# Mutating a minibinder against a COQ10 START domain protein

The target is Coenzyme Q-binding protein COQ10 START domain-containing protein.

Target sequence: MSEEIVVKQSMPMRARPEVLYRLALEPRRRAGWDSNLVSAAYAGEPQRLAQNALVDFKFVRRLLGLKFQARYGQLIPSQRGGWEAVRPFGPLEKFSQQWNFKPMPGGTEVTLTVKGTVRYKWIRTQIERVLQNMAVTALMDLQRQVDAPTAQLVEDMGREMAEKQKAEQKAAKNAAKASKRKK

Starting binder sequence: SLEELEAQLAQVYKELDEVLERVADDNPRDPEAGGFSPEAYADLDSLEVRHNKLQAQYDAAAQ

The two are predicted to dock like this:
Amino acid sequence: MSEEIVVKQSMPMRARPEVLYRLALEPRRRAGWDSNLVSAAYAGEPQRLAQNALVDFKFVRRLLGLKFQARYGQLIPSQRGGWEAVRPFGPLEKFSQQWNFKPMPGGTEVTLTVKGTVRYKWIRTQIERVLQNMAVTALMDLQRQVDAPTAQLVEDMGREMAEKQKAEQKAAKNAAKASKRKK
Amino acid sequence: SLEELEAQLAQVYKELDEVLERVADDNPRDPEAGGFSPEAYADLDSLEVRHNKLQAQYDAAAQ
Repeated sequence: MSEEIVVKQSMPMRARPEVLYRLALEPRRRAGWDSNLVSAAYAGEPQRLAQNALVDFKFVRRLLGLKFQARYGQLIPSQRGGWEAVRPFGPLEKFSQQWNFKPMPGGTEVTLTVKGTVRYKWIRTQIERVLQNMAVTALMDLQRQVDAPTAQLVEDMGREMAEKQKAEQKAAKNAAKASKRKK
Repeated sequence: SLEELEAQLAQVYKELDEVLERVADDNPRDPEAGGFSPEAYADLDSLEVRHNKLQAQYDAAAQ
């Protein structure tokens, strides 16, 4: 049996794939909903979501307070994307995440695959439990961000503010007859 | 005895849990530091040595 840990979790969510993709893969957005994270920030150039982008992640205490730098791999907008740690850290020799977003009636099936290779073979079970907790929590938090009544209320308030802003811009340009919104 | 070796292995896993709780509290902020303190890595290395020795003794006794 391989020493590689593979944790794969799926959840249906009531949001379009492009919305979920940006929430899960853009570090600045992920930091706002993922209770696994203390922080996530770009670690150099480019300062945008792109293949080979570097991101520094800091996990919360229940995930051992782990800190590491990740490199983003192939990104297929609205479909899949992920990253891998650039070096060993904590109890892990290798660590990676892959997100997959599959359209379905009423929303999107979101799959998160977390892989790791342990530094200490004998503690594999303990580390697998940590990775399992991380994967489940991330999916539950993302679903709450887009489905749950409380998360929906926060999203609705943000949408209402954006729509109000756009309506004010449209009202100012009403005479132009362009009708096309540029945001 | 096998019972004594089992108890000693259980103690190693208890001490592992204590180390893992401590590393979460130590929370270093430098992402390039590898996530654990040098003391934590030393403790994990020491526990590994103890674990491997006890496991070999247990396996030999259990045949």

All structures and binding changes described here are computational predictions, not laboratory measurements.

## 1. Asp43Thr

Asp43Thr changes a residue in the binder's second helix that has no stable contact with the target. The variant is predicted to bind better and becomes the parent sequence. Thr43 also makes no lasting contact, so its own interactions do not explain the gain, although binder Glu48 now rests against target Tyr120.

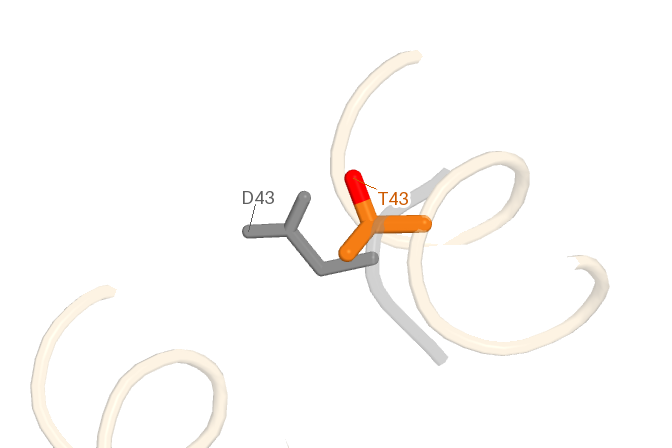
Asp43Thr, with the old side chain gray and the new one orange; target residues, blue in close-ups, are too distant to appear here. Each close-up shows one of several predicted models, with close polar atoms joined by dashes; only those that persist from model to model count as bonds in the text.

## 2. Leu47Met

Leu47Met replaces a second-helix leucine that lies against target Trp122. Predicted binding is about the same, and the parent sequence stays. Methionine meets the same tryptophan, suggesting that either aliphatic side chain can cover its ring.

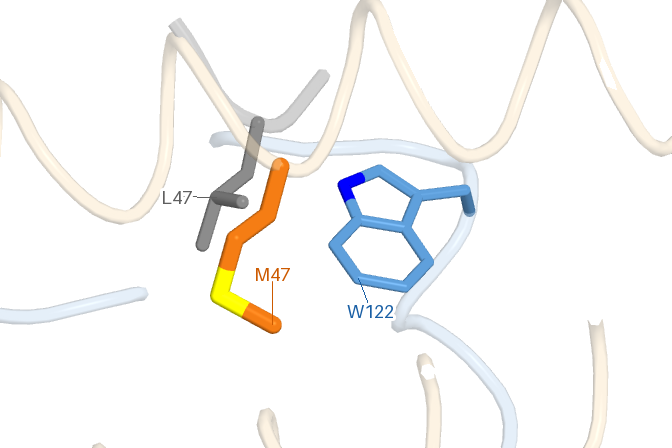
Leu47Met beside target Trp122.

## 3. Glu48Phe

Glu48Phe puts an aromatic ring in place of a second-helix glutamate that contacts target Tyr120 and Trp122. The mutation is predicted to weaken binding greatly and is dropped. The binder can no longer be placed reliably, so its contacts are unknown. The site may need glutamate's polar tip or lack room for a rigid ring.

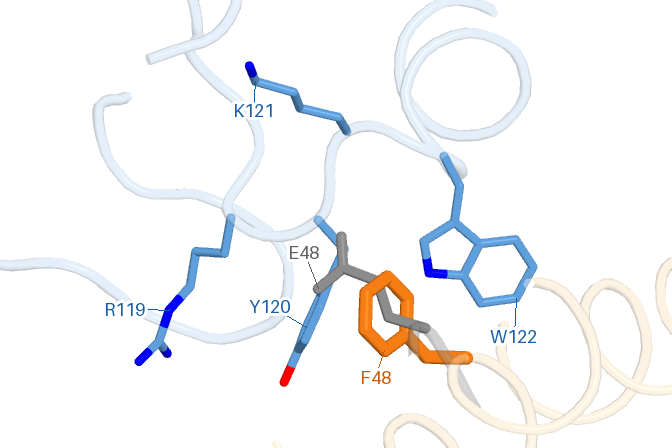
Glu48Phe with target Arg119, Tyr120, Lys121 and Trp122.

## 4. Ala24Asp and Leu47Tyr

Ala24Asp alters a first-helix contact with target Leu64, while Leu47Tyr alters a second-helix contact with target Trp122. This variant is expected to be a much weaker binder and is discarded. No dependable bound arrangement emerges. A charge beside leucine or a bulky ring beside tryptophan could be responsible, but their effects cannot be separated.

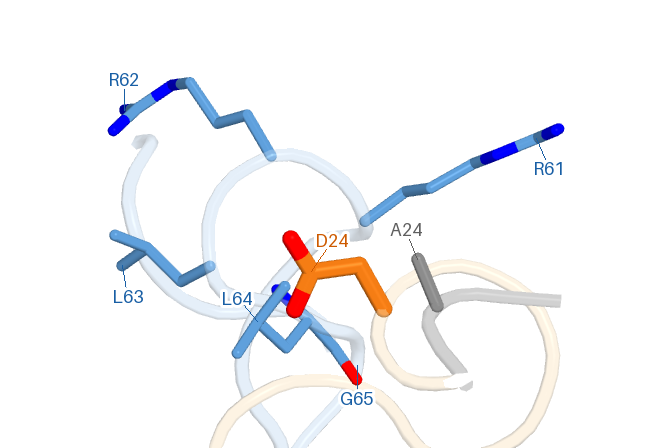
Ala24Asp, overlaid on the parent's pose, with target Arg61 through Gly65.

## 5. Gly35Leu

Gly35Leu adds a side chain in the binder's loop, where glycine grazes target Leu66, Lys67, Phe89 and Gly90. The variant is predicted to bind worse, so glycine stays. Its placement on the target is uncertain. Leucine may crowd the site or disfavor a backbone shape open to glycine.

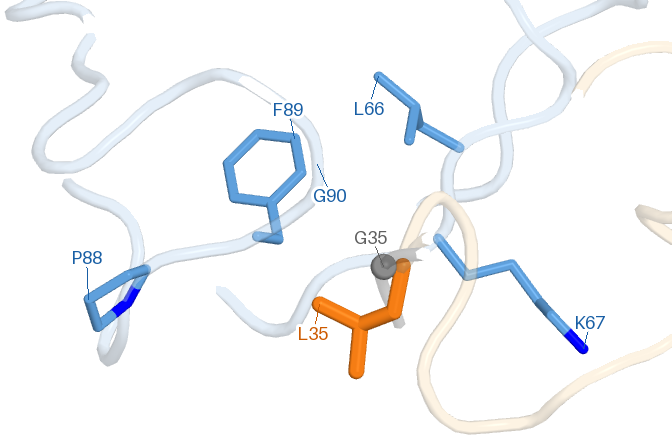
Gly35Leu, overlaid on the parent's pose, near target Leu66, Lys67, Phe89 and Gly90.

## 6. Leu20Met and Gly34Tyr

Leu20Met changes a first-helix residue that brushes target Leu64, and Gly34Tyr a loop residue that brushes target Phe89. Together they are predicted to strengthen binding, and both enter the parent sequence.

Met20 sits more fully against Leu64, while Tyr34 hydrogen-bonds to target Asp56 and lies along target Lys67 and Phe68. Binder Asn27 and Asp30 gain hydrogen bonds to target Leu64 and Lys67, respectively. The broader contact probably helps, though neither mutation can be credited alone.

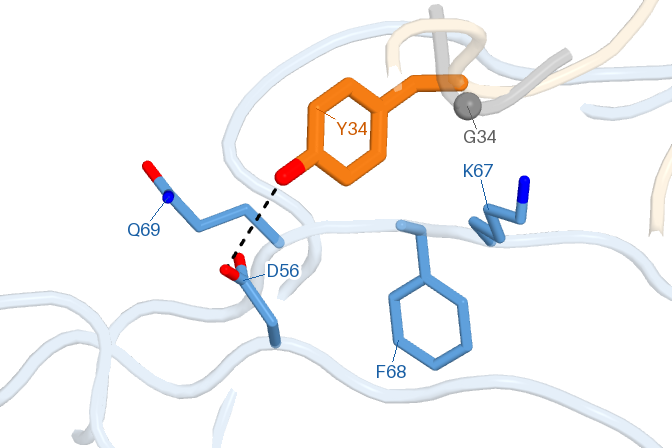
Gly34Tyr with target Asp56, Lys67, Phe68 and Gln69.

## 7. Leu47Met

Leu47Met again replaces the leucine against target Trp122, now in the updated parent sequence. Binding is expected to be essentially unchanged, and leucine is retained. Met47 keeps the contact and binder Leu16 reaches target Ile123, but the two side chains again seem interchangeable.

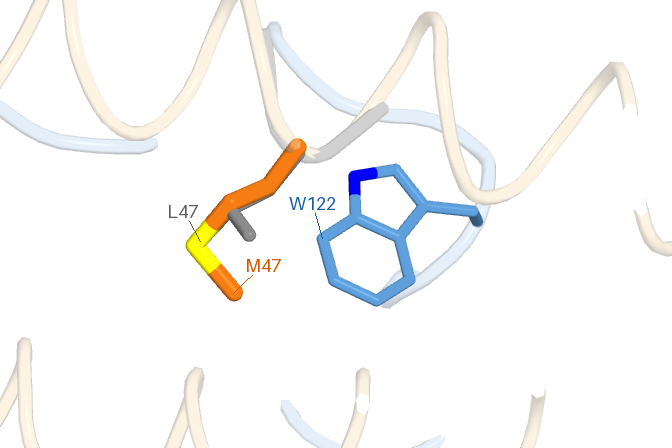
Leu47Met next to target Trp122.

## 8. Pro28Glu

Pro28Glu replaces a proline at the end of the first helix that only skims target Lys58. The variant is expected to be a stronger binder and is carried forward. Glu28 forms a salt bridge with target Arg61. This charge pairing plausibly outweighs the loss of the hydrogen bond between binder Asp30 and target Lys67.

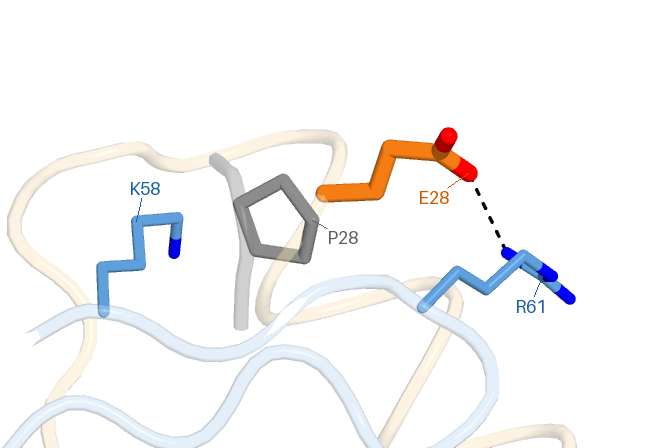
Pro28Glu with target Lys58 and Arg61.

## 9. Glu28Pro and Glu48Asp

Glu28Pro reverts the residue paired with target Arg61, and Glu48Asp shortens a side chain resting on target Trp122. The variant is predicted to bind far worse, and neither mutation is kept.

The salt bridge from position 28 disappears. Asp48 contacts target Tyr120 and hydrogen-bonds to Trp122, but binder Leu47 loses that tryptophan. Both losses may contribute, despite a new backbone hydrogen bond between binder Gly35 and target Lys67.

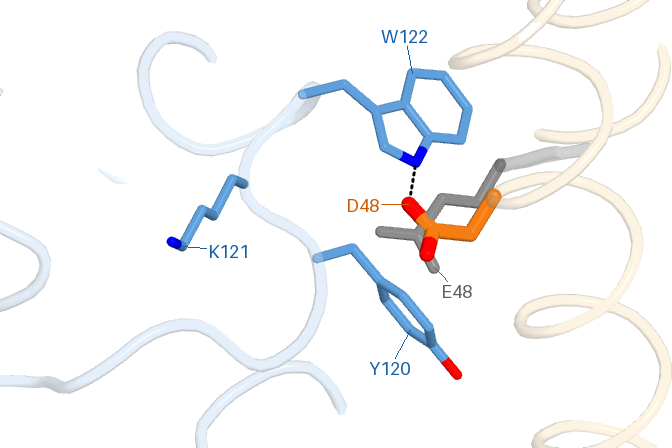
Glu48Asp with target Tyr120, Lys121 and Trp122.

## 10. Met20Trp and Tyr34Asn

Met20Trp enlarges the helix residue on target Leu64, while Tyr34Asn shrinks the loop residue on target Lys67 and Phe68. Predicted binding hardly moves, so the parent sequence stands. Trp20 keeps Leu64, adds target Ile123 and hydrogen-bonds to target Gln126, whereas Asn34 retains only Lys67. The effects may cancel, or both may be small.

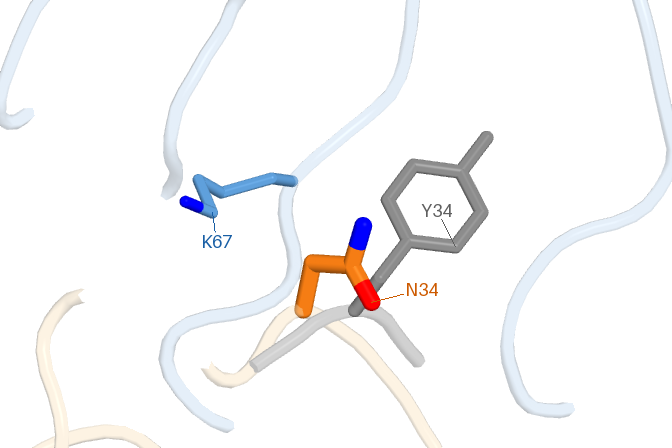
Tyr34Asn near target Lys67, with the parent overlaid on the variant's pose.

## 11. Glu28Ile and Asp45Leu

Glu28Ile removes the charge paired with target Arg61, and Asp45Leu replaces a second-helix residue hydrogen-bonded to target Tyr120. The pair is predicted to weaken binding and is set aside.

Ile28 still touches Arg61 but cannot form a salt bridge, and Leu45 scarcely reaches Tyr120. Binder Tyr41 shifts its hydrogen bond from target Gly90 to target Arg119. Nonpolar contact seems a poor substitute for a carboxylate at one or both sites.

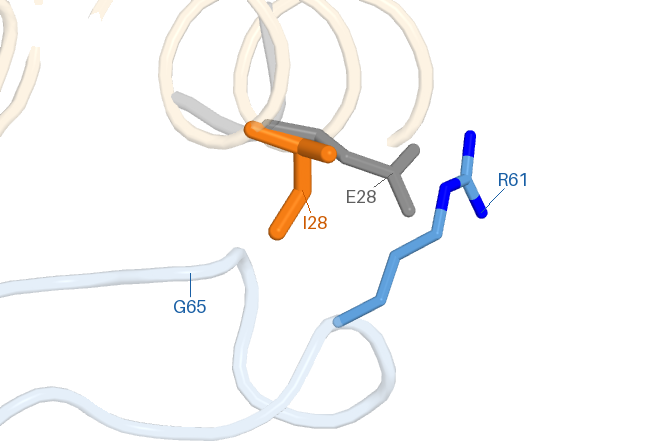
Glu28Ile with target Arg61 and Gly65.

## 12. Glu48Met and His51Ala

Glu48Met and His51Ala change two second-helix residues that contact target Trp122. The result is expected to be a weaker binder and is not adopted. Both new residues still meet Trp122, and Met48 also touches target Tyr120. Binder Tyr13 gains a hydrogen bond to Trp122 as binder Val12 loses contact with it. Losing glutamate's polarity or histidine's bulk could account for the decline.

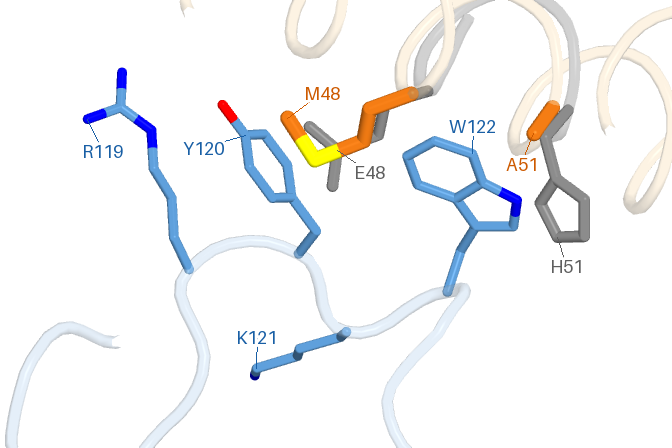
Glu48Met and His51Ala with target Arg119 through Trp122.

## 13. Tyr34Gly and Leu44Ser

Tyr34Gly removes the loop's ring from target Lys67 and Phe68, and Leu44Ser shrinks a second-helix residue against target Tyr120. The variant is predicted to bind better and becomes the parent sequence.

Gly34 makes a backbone-to-backbone hydrogen bond with Lys67, and Ser44 keeps the Tyr120 contact. The backbones of binder Pro31 and Ala33 gain hydrogen bonds to target Lys58. Smaller side chains may let the loop settle closer, though neither mutation is tested alone.

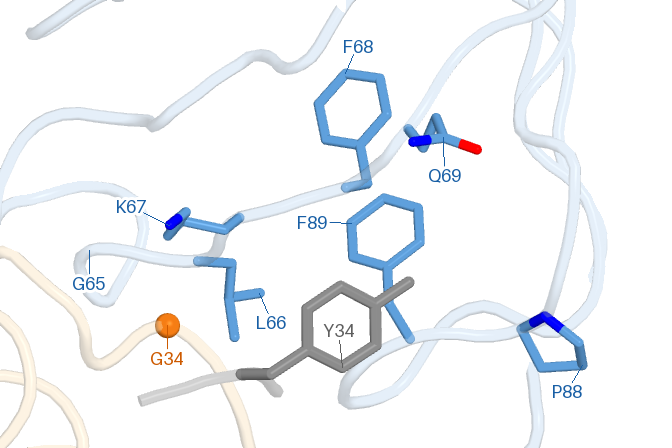
Tyr34Gly with target Gly65 through Gln69, Pro88 and Phe89.

## 14. Thr43Glu

Thr43Glu restores a negative charge at a second-helix position without persistent target contact. The variant is predicted to bind about as well, and threonine stays. Glu43 likewise has no stable partner, which suggests that the earlier gain here is not simply due to removing charge.

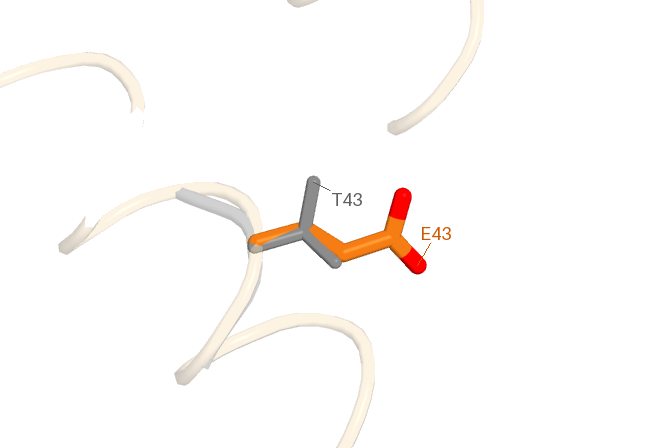
Thr43Glu, with no target residue near enough to draw.

## 15. Leu16Gly

Leu16Gly removes a first-helix side chain that contacts target Trp122 and Ile123. The mutation is predicted to strengthen binding and is kept.

Gly16 hardly reaches Trp122, and binder Val12 and Phe36 lose contact with target Trp122 and Leu66, respectively. However, binder Met20 gains target Ile123 and Gln126, and the backbone of binder Ser44 hydrogen-bonds to Trp122. Glycine usually destabilizes helices, but here the freed space may allow a closer fit.

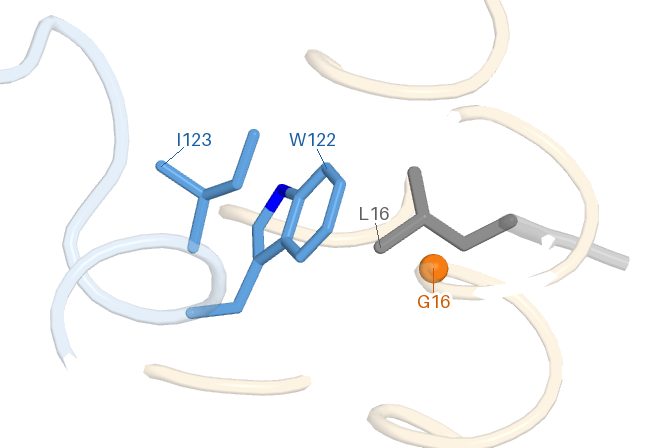
Leu16Gly with target Trp122 and Ile123.

## 16. Met20Leu

Met20Leu reverts the first-helix residue lying against target Leu64, Ile123 and Gln126. Little change in binding is predicted, and methionine remains. Leu20 reaches the same residues, so either side chain appears to suit this patch, although binder Asp45 loses a salt bridge with target Arg119.

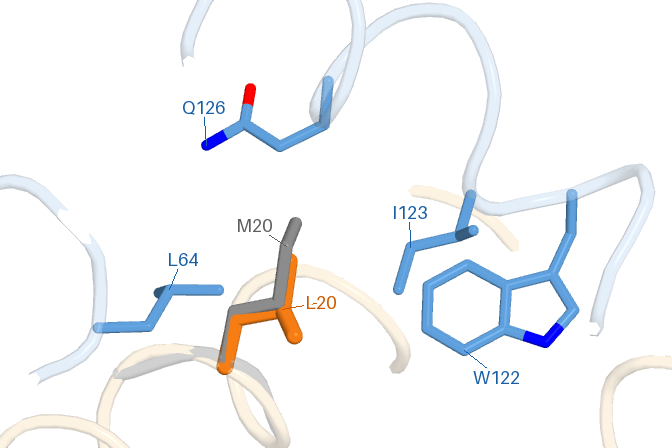
Met20Leu with target Leu64, Trp122, Ile123 and Gln126.

## The final design and the target's preferences

The best design is variant 15, which carries Leu16Gly, Leu20Met, Pro28Glu, Asp43Thr and Leu44Ser. It is predicted to bind far better than the starting binder, with a confidently modelled interface.

Final sequence: SLEELEAQLAQVYKEGDEVMERVADDNERDPEAGGFSPEAYATSDSLEVRHNKLQAQYDAAAQ

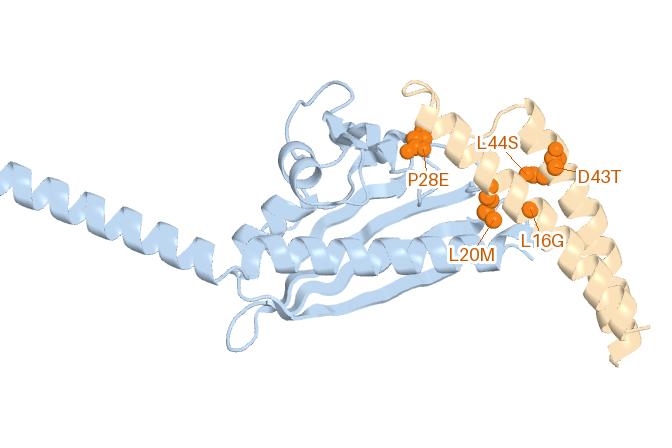
The final complex, with the target pale blue, the binder pale orange and side chains that differ from the start as orange spheres.

The predictions favor a binder that surrounds target Trp122, here with Tyr13, Ser44, Leu47, Glu48 and His51. Binder position 47 accepts leucine or methionine, while nearby position 16 does better with glycine than leucine. Glutamate is favored at 48, where it hydrogen-bonds to the backbone of target Lys121 and Trp122. Binder Asp45 adds polar contacts with target Arg119 and Tyr120.

On the first helix, the models favor a hydrophobic residue at 20 against target Leu64 and Ile123. They also favor acidic side chains around target Arg61, supplied by Glu21, Asp25 and Glu28. The binder's loop meets target Lys58 and Lys67 through its backbone and needs no large side chain at 34, while binder Phe36 and Tyr41 cover target Gly90.

The predictions argue against leucine at binder position 35 and phenylalanine at 48. On the less direct evidence of paired mutations, they also discourage aspartate or methionine at 48, alanine at 51, nonpolar replacements at 28 and 45, and aspartate at 24 combined with tyrosine at 47.